Editing a nanobody against a Mesotoga YopX domain protein

The starting design is a nanobody set against a YopX domain-containing protein from unclassified Mesotoga.

Target: MPREKFGGRLIYWKTGPHSHTRNVPVVLFYESWDHVIGGHDEMYGREYEIMDVIDNPDKKAESWNPNANVYIKVNRTENLVISVVVDFEHEDFGYVKTAYGDDYYENDD

Starting nanobody: DVQLQESGGGLVQAGGSLRLSCAASGSIFSLYSMGWWRQAPGKEREFVARIYGRSLTELADSVKGRFTISIDSAENTLALQMNRLKPEDTAVYYCFAKGDSNYWGQGTQVTVSS

In silico complex, binder last:
């Protein structure tokens, strides 16, 4: 199947915009996905789960980098907390910079 | 690269307080979160507290109301204020930072006597 492009670059998907994504769409580039799975084995096969975290996060955090937000969602089936870092250096869209999973512990605030 | 150095551990009586610090050096603006984990002898390492950037915090249920996590942006220092300490809080406490890679400190011993 032909692969979709955004701004001349290959993408897995584009989602949004949402108010929690600074009112711009968010894209996952193939290049960024290679980075994610190279550093975070637990994310293999989850490229569309990352979309769900961005669309329907449990929590949003602003990172130390002012261009980036972290979107966080618990996958209770797999006992995993998924975090997705989206960079908004471009005013017209955000892109997934990285994503990772941690073991979930019950720690409600 | 980020390097983490804990300090502030020690021996304290139950009911007492300690403040742990973690000095972070290197590319700290590449970090997504920082936090504290602890490990008692013969037990698995367990989550204690986490902070994302400057505002969102999470604490384990066992420490809510007693521990506070904070960051001093002027000093690039993560802190864990531990109040009303209990013997079961005895552990090695590790500073942790999450960026593109995981970064762990070497740990600081906290011992709470009854």
């Amino acid at each position: 199947m032909p692969r979709e492009k955004f701004g001349g670059r290959l993408i897995y998907w584009k989602t949004g915009p949402h108010s929690h994504t600074r009112n711009v769409p968010v894209v996952l580039f193939y290049e960024s996905w290679d980075h994610v799975i190279g550093g975070h084995d637990e994310m293999y096969g989850r490229e569309y789960e990352i979309m769900d975290v961005i669309d329907n996060p449990d929590k949003k955090a602003e990172s130390w980098n002012p261009n980036a937000n972290v979107y966080i969602k618990v996958n209770r089936t797999e006992n995993l907390v998924i975090s997705v870092v989206v960079d908004f250096e471009h005013e017209d869209f955000g892109y997934v910079k990285t994503a990772y999973g941690d073991d979930y512990y019950e720690n409600d605030d | 690269d980020v390097q983490l150095q804990e300090s502030g551990g020690g021996l304290v009586q139950a009911g007492g307080s300690l403040r742990l610090s973690c000095a972070a050096s290197g590319s700290i603006f590449s970090l997504y979160s920082m936090g504290w984990w602890r490990q008692a002898p013969g037990k698995e390492r367990e989550f204690v507290a986490r902070i994302y950037g400057r505002s969102l915090t999470e604490l384990a249920d066992s420490v809510k109301g007693r521990f506070t996590i904070s960051i001093d942006s002027a000093e690039n220092t993560l802190a864990l204020q531990m109040n009303r300490l209990k013997p079961e809080d005895t552990a090695v406490y590790y500073c942790f930072a999450k960026g593109d890679s995981n970064y762990w400190g070497q740990g600081t011993q906290v011992t709470v006597s009854s």

Numbering runs sequentially along each chain, without an antibody scheme. The nanobody's F29, L31, M34 and I71 gather around target W64, while its Y32 and Y52 lie across the target's strands. All structures and binding outcomes here are computed, not measured. Each mutant is built on, and compared with, the best design so far, the incumbent. Edits always name nanobody residues.

1. What does R50Y+Y52F do in CDR2? R50 grazes target D102, and Y52 rests on target A61 and I72. Result: The pair is computed to be unfavorable, with no reliable placement on the target. Losing a positive charge near an aspartate may matter, but the edits cannot be separated.

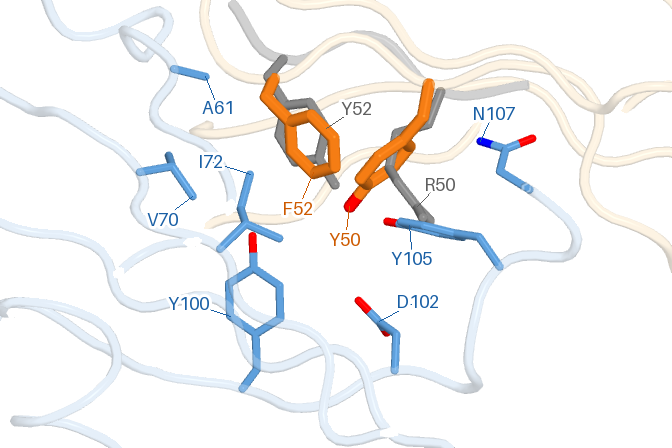
R50Y+Y52F near target A61, I72 and D102, with old side chains gray, new ones orange and target residues blue. These views use one predicted model apiece and draw its polar contacts as dashes; the text goes by what most predictions agree on, which may be fewer bonds.

2. How does K98R fare in CDR3, where the lysine lies against target Y100? Result: The edit is computed to be neutral. Arginine keeps that contact and forms a salt bridge with target D102, yet the added ion pair brings no clear gain.

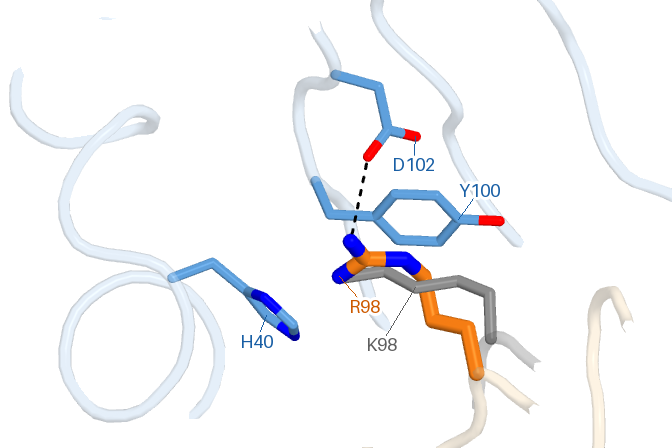
K98R with target H40, Y100 and D102.

3. What happens with S33R, at a CDR1 serine that just brushes target W64 and Y100? Result: This mutant is computed to be unfavorable, and its position is uncertain. A long, charged side chain probably does not fit where the small serine sits.

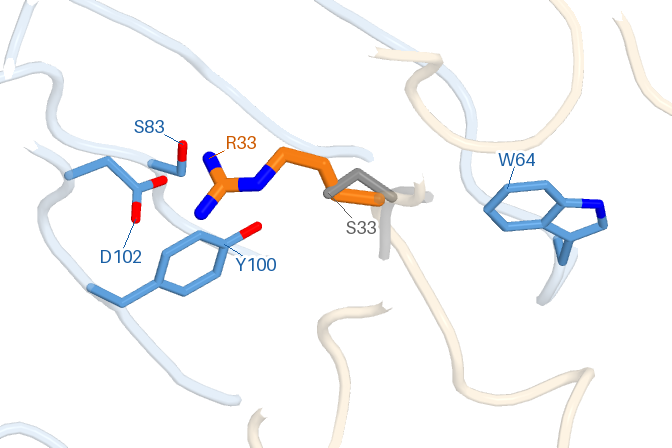
S33R laid onto the incumbent's pose, with target W64, Y100 and D102.

4. What about Y32F+S33P in CDR1? Y32 covers target V85, T98 and Y100, beside the lightly engaged S33. Result: Together they are computed to be unfavorable, and no dependable pose emerges. Both hydroxyls go, and proline also removes a backbone NH and constrains the loop; any of these could contribute.

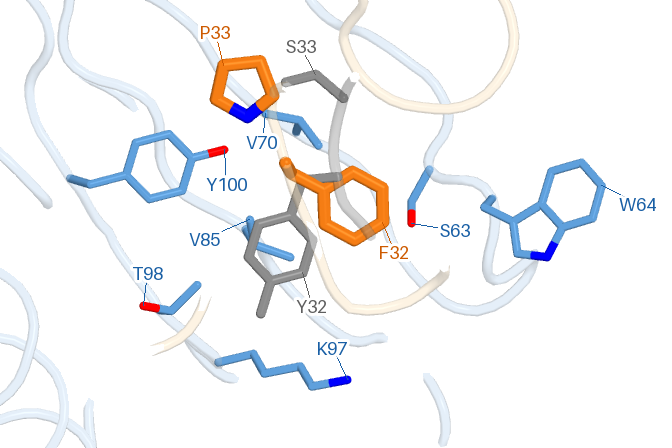
Y32F+S33P with target V85, T98 and Y100.

5. What follows from F29S, which removes a CDR1 ring lying against target W64? Result: The computed outcome is essentially unchanged. Serine only skims target W64 and N65, so the ring seems to contribute little.

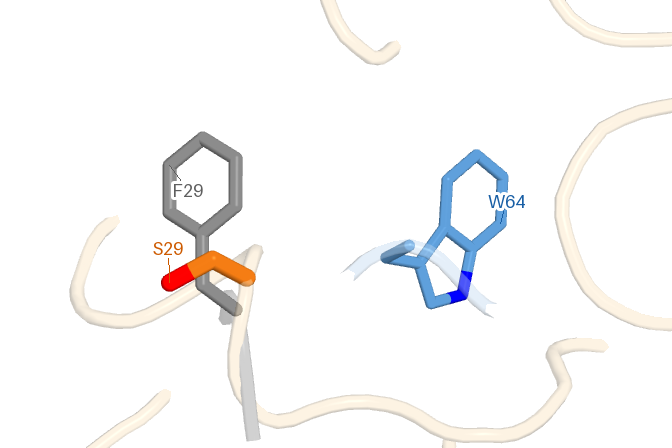
F29S beside target W64.

6. How does CDR2 respond to Y52I+R54L? Y52 meets target A61 and I72, while R54 hardly reaches target E62 and W64. Result: The mutant is computed to be level with the incumbent. I52 settles against target V70 and I72. L54 touches target S63 and W64, and its backbone hydrogen-bonds to that of target E62. The new contacts may simply replace what the tyrosine supplied.

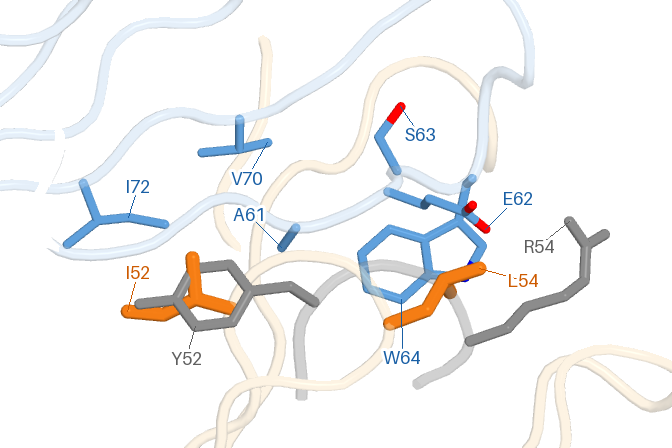
Y52I+R54L with target E62, S63, W64, V70 and I72.

7. What does Y52K+E58Q do? It replaces the ring on target A61 and I72, along with the CDR2 glutamate that pairs with target K59. Result: The combination is computed to be unfavorable, leaving no trustworthy pose. Giving up both ring packing and a salt bridge may be too costly, though neither edit is tested alone.

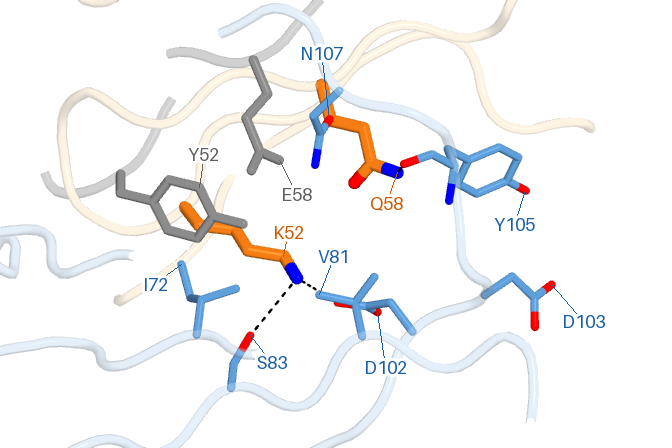
Y52K+E58Q with target I72, V81, D102 and D103.

8. What if F29S+Y32N exchanges two CDR1 rings, one on target W64 and one on target V85, T98 and Y100, for small polar groups? Result: The exchange is computed to be unfavorable, with the binding mode unresolved. Since F29S alone is neutral, suspicion falls on Y32N, which in this design may lose packing without replacing it.

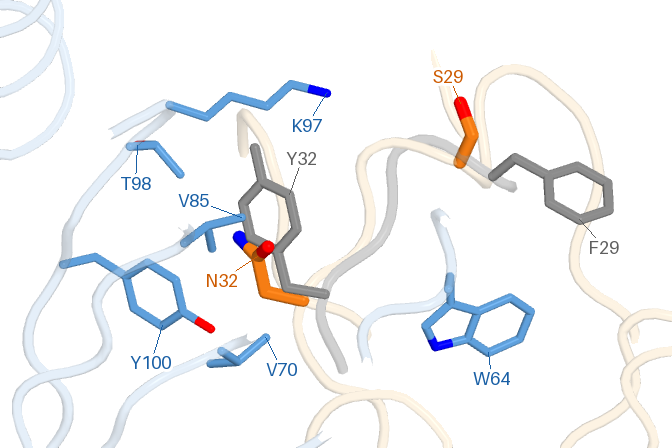
F29S+Y32N with target W64, V85, T98 and Y100.

9. How does M34V+Y52L fare? M34 in CDR1 touches target W64, and Y52 touches target A61 and I72. Result: These smaller hydrophobic residues are computed to be unfavorable, and the nanobody finds no convincing seat. Isoleucine at 52 is tolerated in mutant 6, so the cause could be leucine's different shape or the shortening at 34.

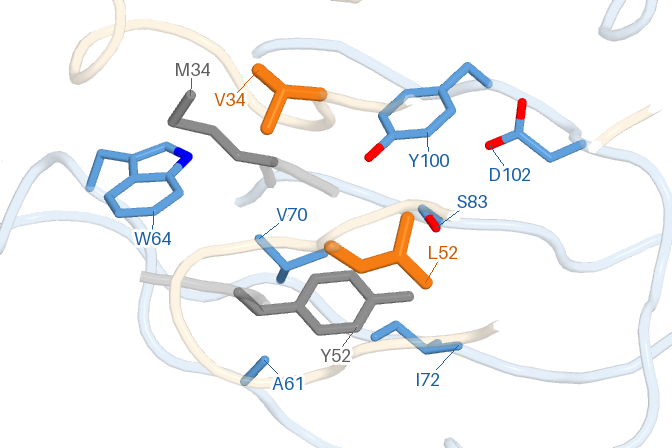
M34V+Y52L with target A61, W64 and I72.

10. What comes of L31V, shortening another CDR1 neighbor of target W64? Result: It is computed to make no real difference. Valine still reaches the tryptophan, suggesting that either aliphatic residue serves. Nanobody F29 gains contact with target N65 and P66, and nanobody R50 hydrogen-bonds to the backbone of target D103.

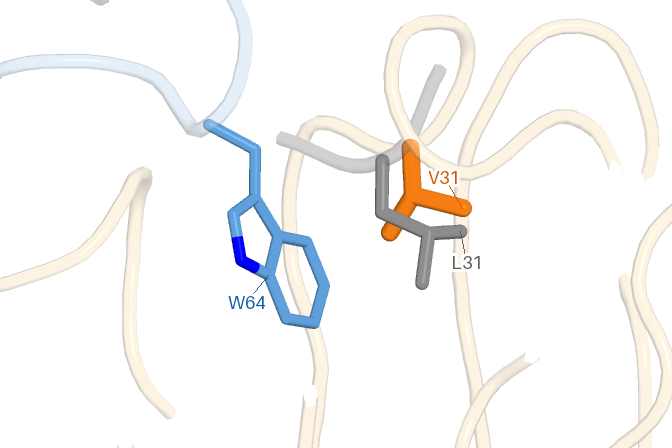
L31V beside target W64.

11. What about Y32R+G53N? Y32 lies over target V85, T98 and Y100, and the backbone of G53 in CDR2 hydrogen-bonds to target W64. Result: The pair is computed to be unfavorable, and no pose can be trusted. Arginine may suit that partly nonpolar patch poorly, or a side chain at 53 may crowd the backbone contact.

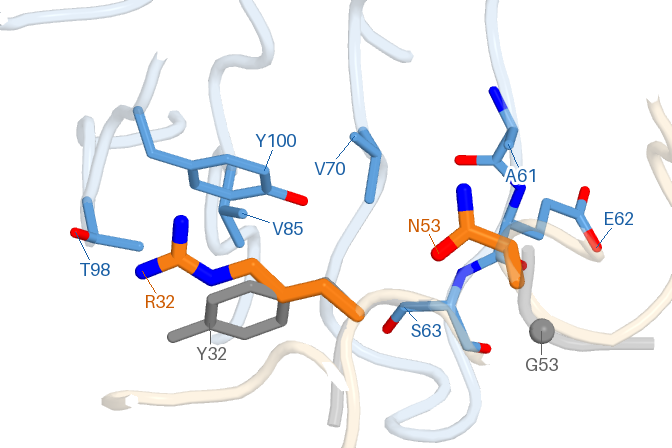
Y32R+G53N laid onto the incumbent's pose, with target E62, V85, T98 and Y100.

12. What does R54P do to a CDR2 residue at the fringe of target E62 and W64? Result: The effect is computed to be neutral. Proline and nanobody I51 both lean on target W64, and nanobody Y32 reaches target K97. As with leucine, the position appears tolerant.

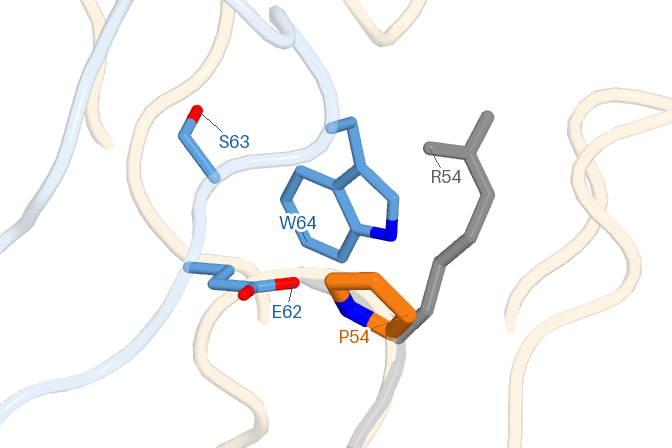
R54P with target E62, S63 and W64.

13. How do the aromatic edits L56F+L59Y behave in CDR2? L56 rests on target K59 and A61, and nanobody L59 scarcely meets target N107. Result: The computed standing stays about the same. F56 contacts target K59 and I72, Y59 makes a backbone hydrogen bond to target N107, and nanobody R50 engages target D102 and D103. These contacts do not explain the lack of gain.

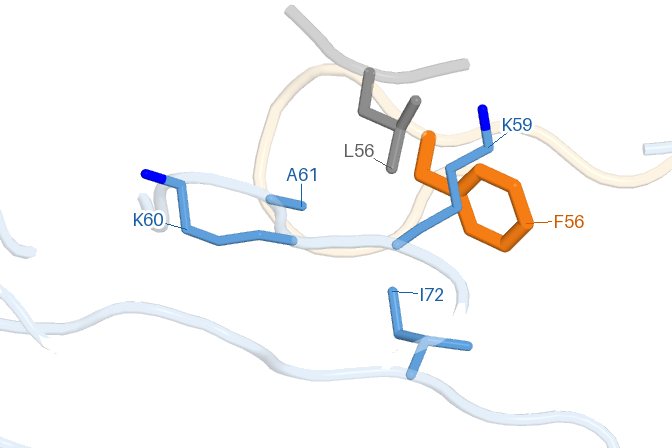
L56F with target K59, A61 and I72.

14. What happens with Y32F+I51L? Y32 spans target V85, T98 and Y100, while I51 in CDR2 glances off target W64. Result: This mutant is computed to be on a par with the incumbent. F32 keeps the tyrosine's partners, L51 sits against target W64, and nanobody R54 bonds to target E62 and S63. The hydroxyl at 32 looks dispensable, which points to proline as the problem in mutant 4.

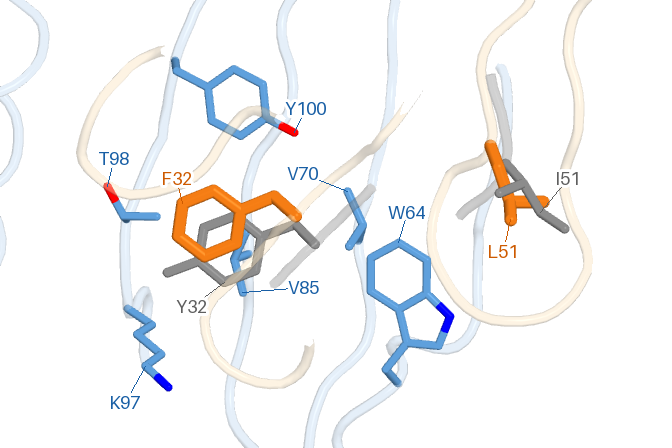
Y32F+I51L with target W64, V85, T98 and Y100.

15. What does S33M+G53T bring? S33 lies lightly by target W64 and Y100, and G53 holds target W64 through its backbone. Result: The enlargement is computed to be unfavorable, without a settled pose. Crowding at either site is plausible and would agree with mutants 3 and 11.

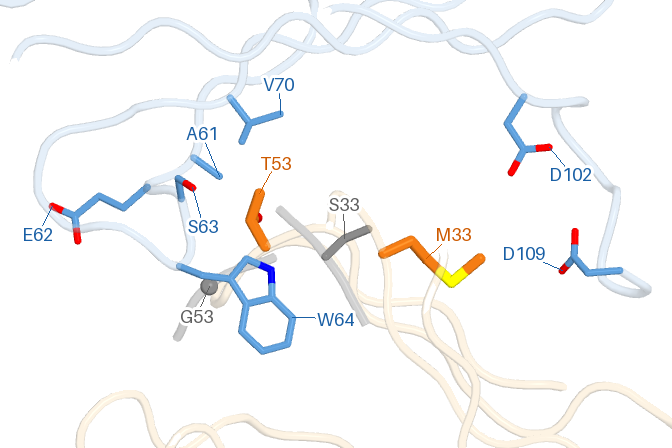
S33M+G53T with target E62, W64 and D102.

16. What about F29R+Y52R, replacing the CDR1 ring on target W64 and the CDR2 ring on target A61 and I72? Result: The pair is computed to be strongly favorable and becomes the incumbent. R52 stretches along target I72 and V81 to a salt bridge with target D102, while R29 only brushes target W64, N65 and P66. That pattern suggests R52 contributes more, although neither edit is isolated. Charge alone may not suffice: lysine at 52, paired with E58Q, is unfavorable, and it lacks arginine's reach and broad hydrogen-bonding head.

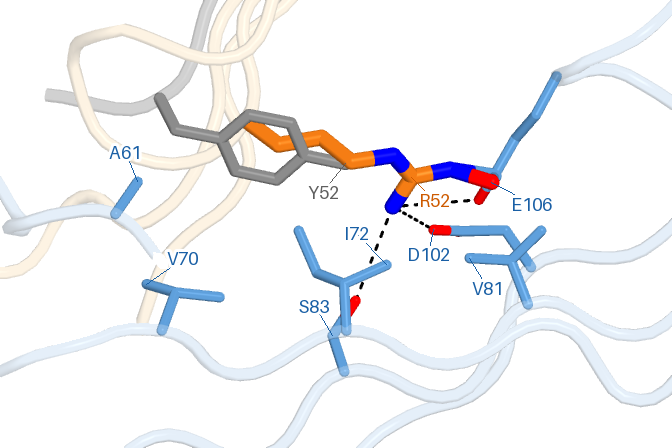
Y52R with target I72, V81 and D102.

17. With both arginines in place, what does Y32G+S101R do? Y32 still covers target V85, T98 and Y100, and S101 in CDR3 has no lasting partner. Result: The mutant is computed to be favorable, and both edits are carried forward. The backbones of nanobody G32 and S33 hydrogen-bond to target Y100, and R101 meets target G39. Nanobody S30 and R50 also settle against target K97 and D102, respectively. Unlike asparagine or arginine in the starting design, glycine here may let CDR1 draw close enough to trade ring packing for backbone bonds. The credit could equally lie with R101.

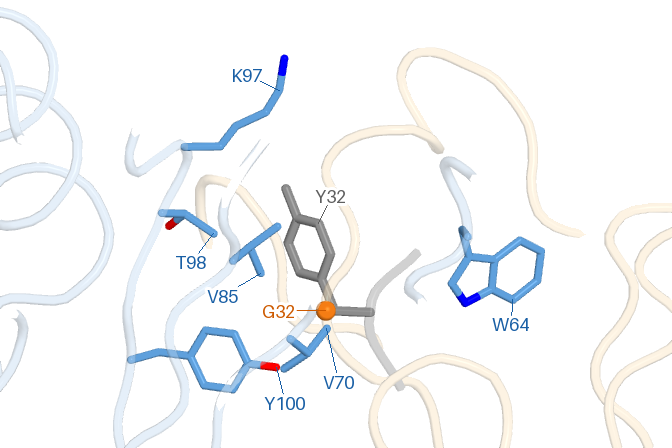
Y32G with target V85, K97, T98 and Y100.

18. What does S33T do, now that the serine hydrogen-bonds to target Y100 through both backbone and side chain? Result: It is computed to be favorable and joins the incumbent. Threonine keeps those bonds and adds nonpolar contact with the tyrosine, although nanobody R50 loses its packing against target D102 and nanobody K98 its salt bridge there. A methyl group probably fills a small space while preserving the hydroxyl, which arginine, proline and methionine lack.

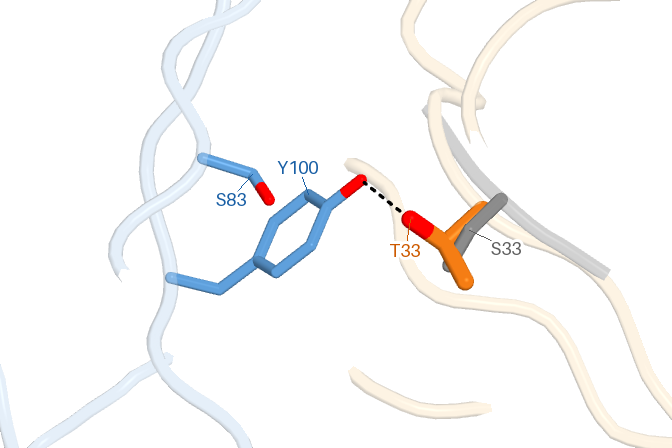
S33T with target S83 and Y100.

19. What follows from N102D, at a CDR3 asparagine on the edge of target G39 and H40? Result: The edit is computed to be neutral and is not kept. Aspartate makes only faint contact with target H40, so this position seems peripheral.

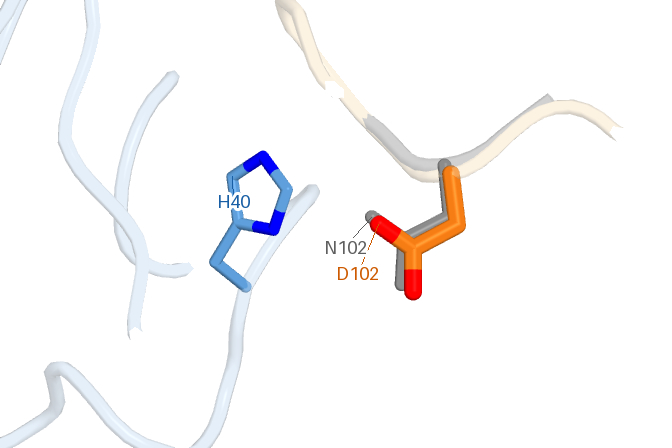
N102D beside target H40.

The best design overall is mutant 18, carrying F29R+Y32G+S33T+Y52R+S101R. It is computed to be far more favorable than the start, with a confidently predicted interface.

Final nanobody: DVQLQESGGGLVQAGGSLRLSCAASGSIRSLGTMGWWRQAPGKEREFVARIRGRSLTELADSVKGRFTISIDSAENTLALQMNRLKPEDTAVYYCFAKGDRNYWGQGTQVTVSS

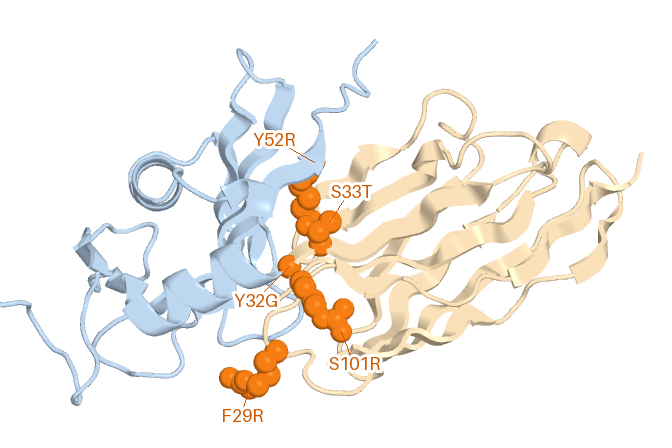
The final complex, with the target pale blue, the nanobody pale orange and the side chains that differ from the start as orange spheres.

What does this target want from a binder? The predictions favor arginines facing its acidic residues. Nanobody R52 crosses target I72 and V81 to reach D102, and nanobody R50 pairs with target D102 and D103. In the final model, nanobody R54 pairs with target E62, and nanobody R29 with target E89, despite lying near the like-charged target K97.

At target Y100, the predictions favor a close-fitting CDR1, with a small hydroxyl-bearing residue at 33, preferably threonine, and nanobody K98 alongside. Glycine at 32 is favored in the company of R101 and the other new arginines; in the starting design, only an aromatic ring is seen to be tolerated there. Target W64 is cradled by nanobody L31, R54, I71, S73 and N76, and the CDR3 backbone hydrogen-bonds to target H40 and T98. Extra hydrophobic contact around the tryptophan brings no predicted gain.

The predictions argue against long side chains or proline at 33. More tentatively, since these edits appear only in pairs, they argue against replacing G53, shortening M34, or removing the charges of R50 and E58.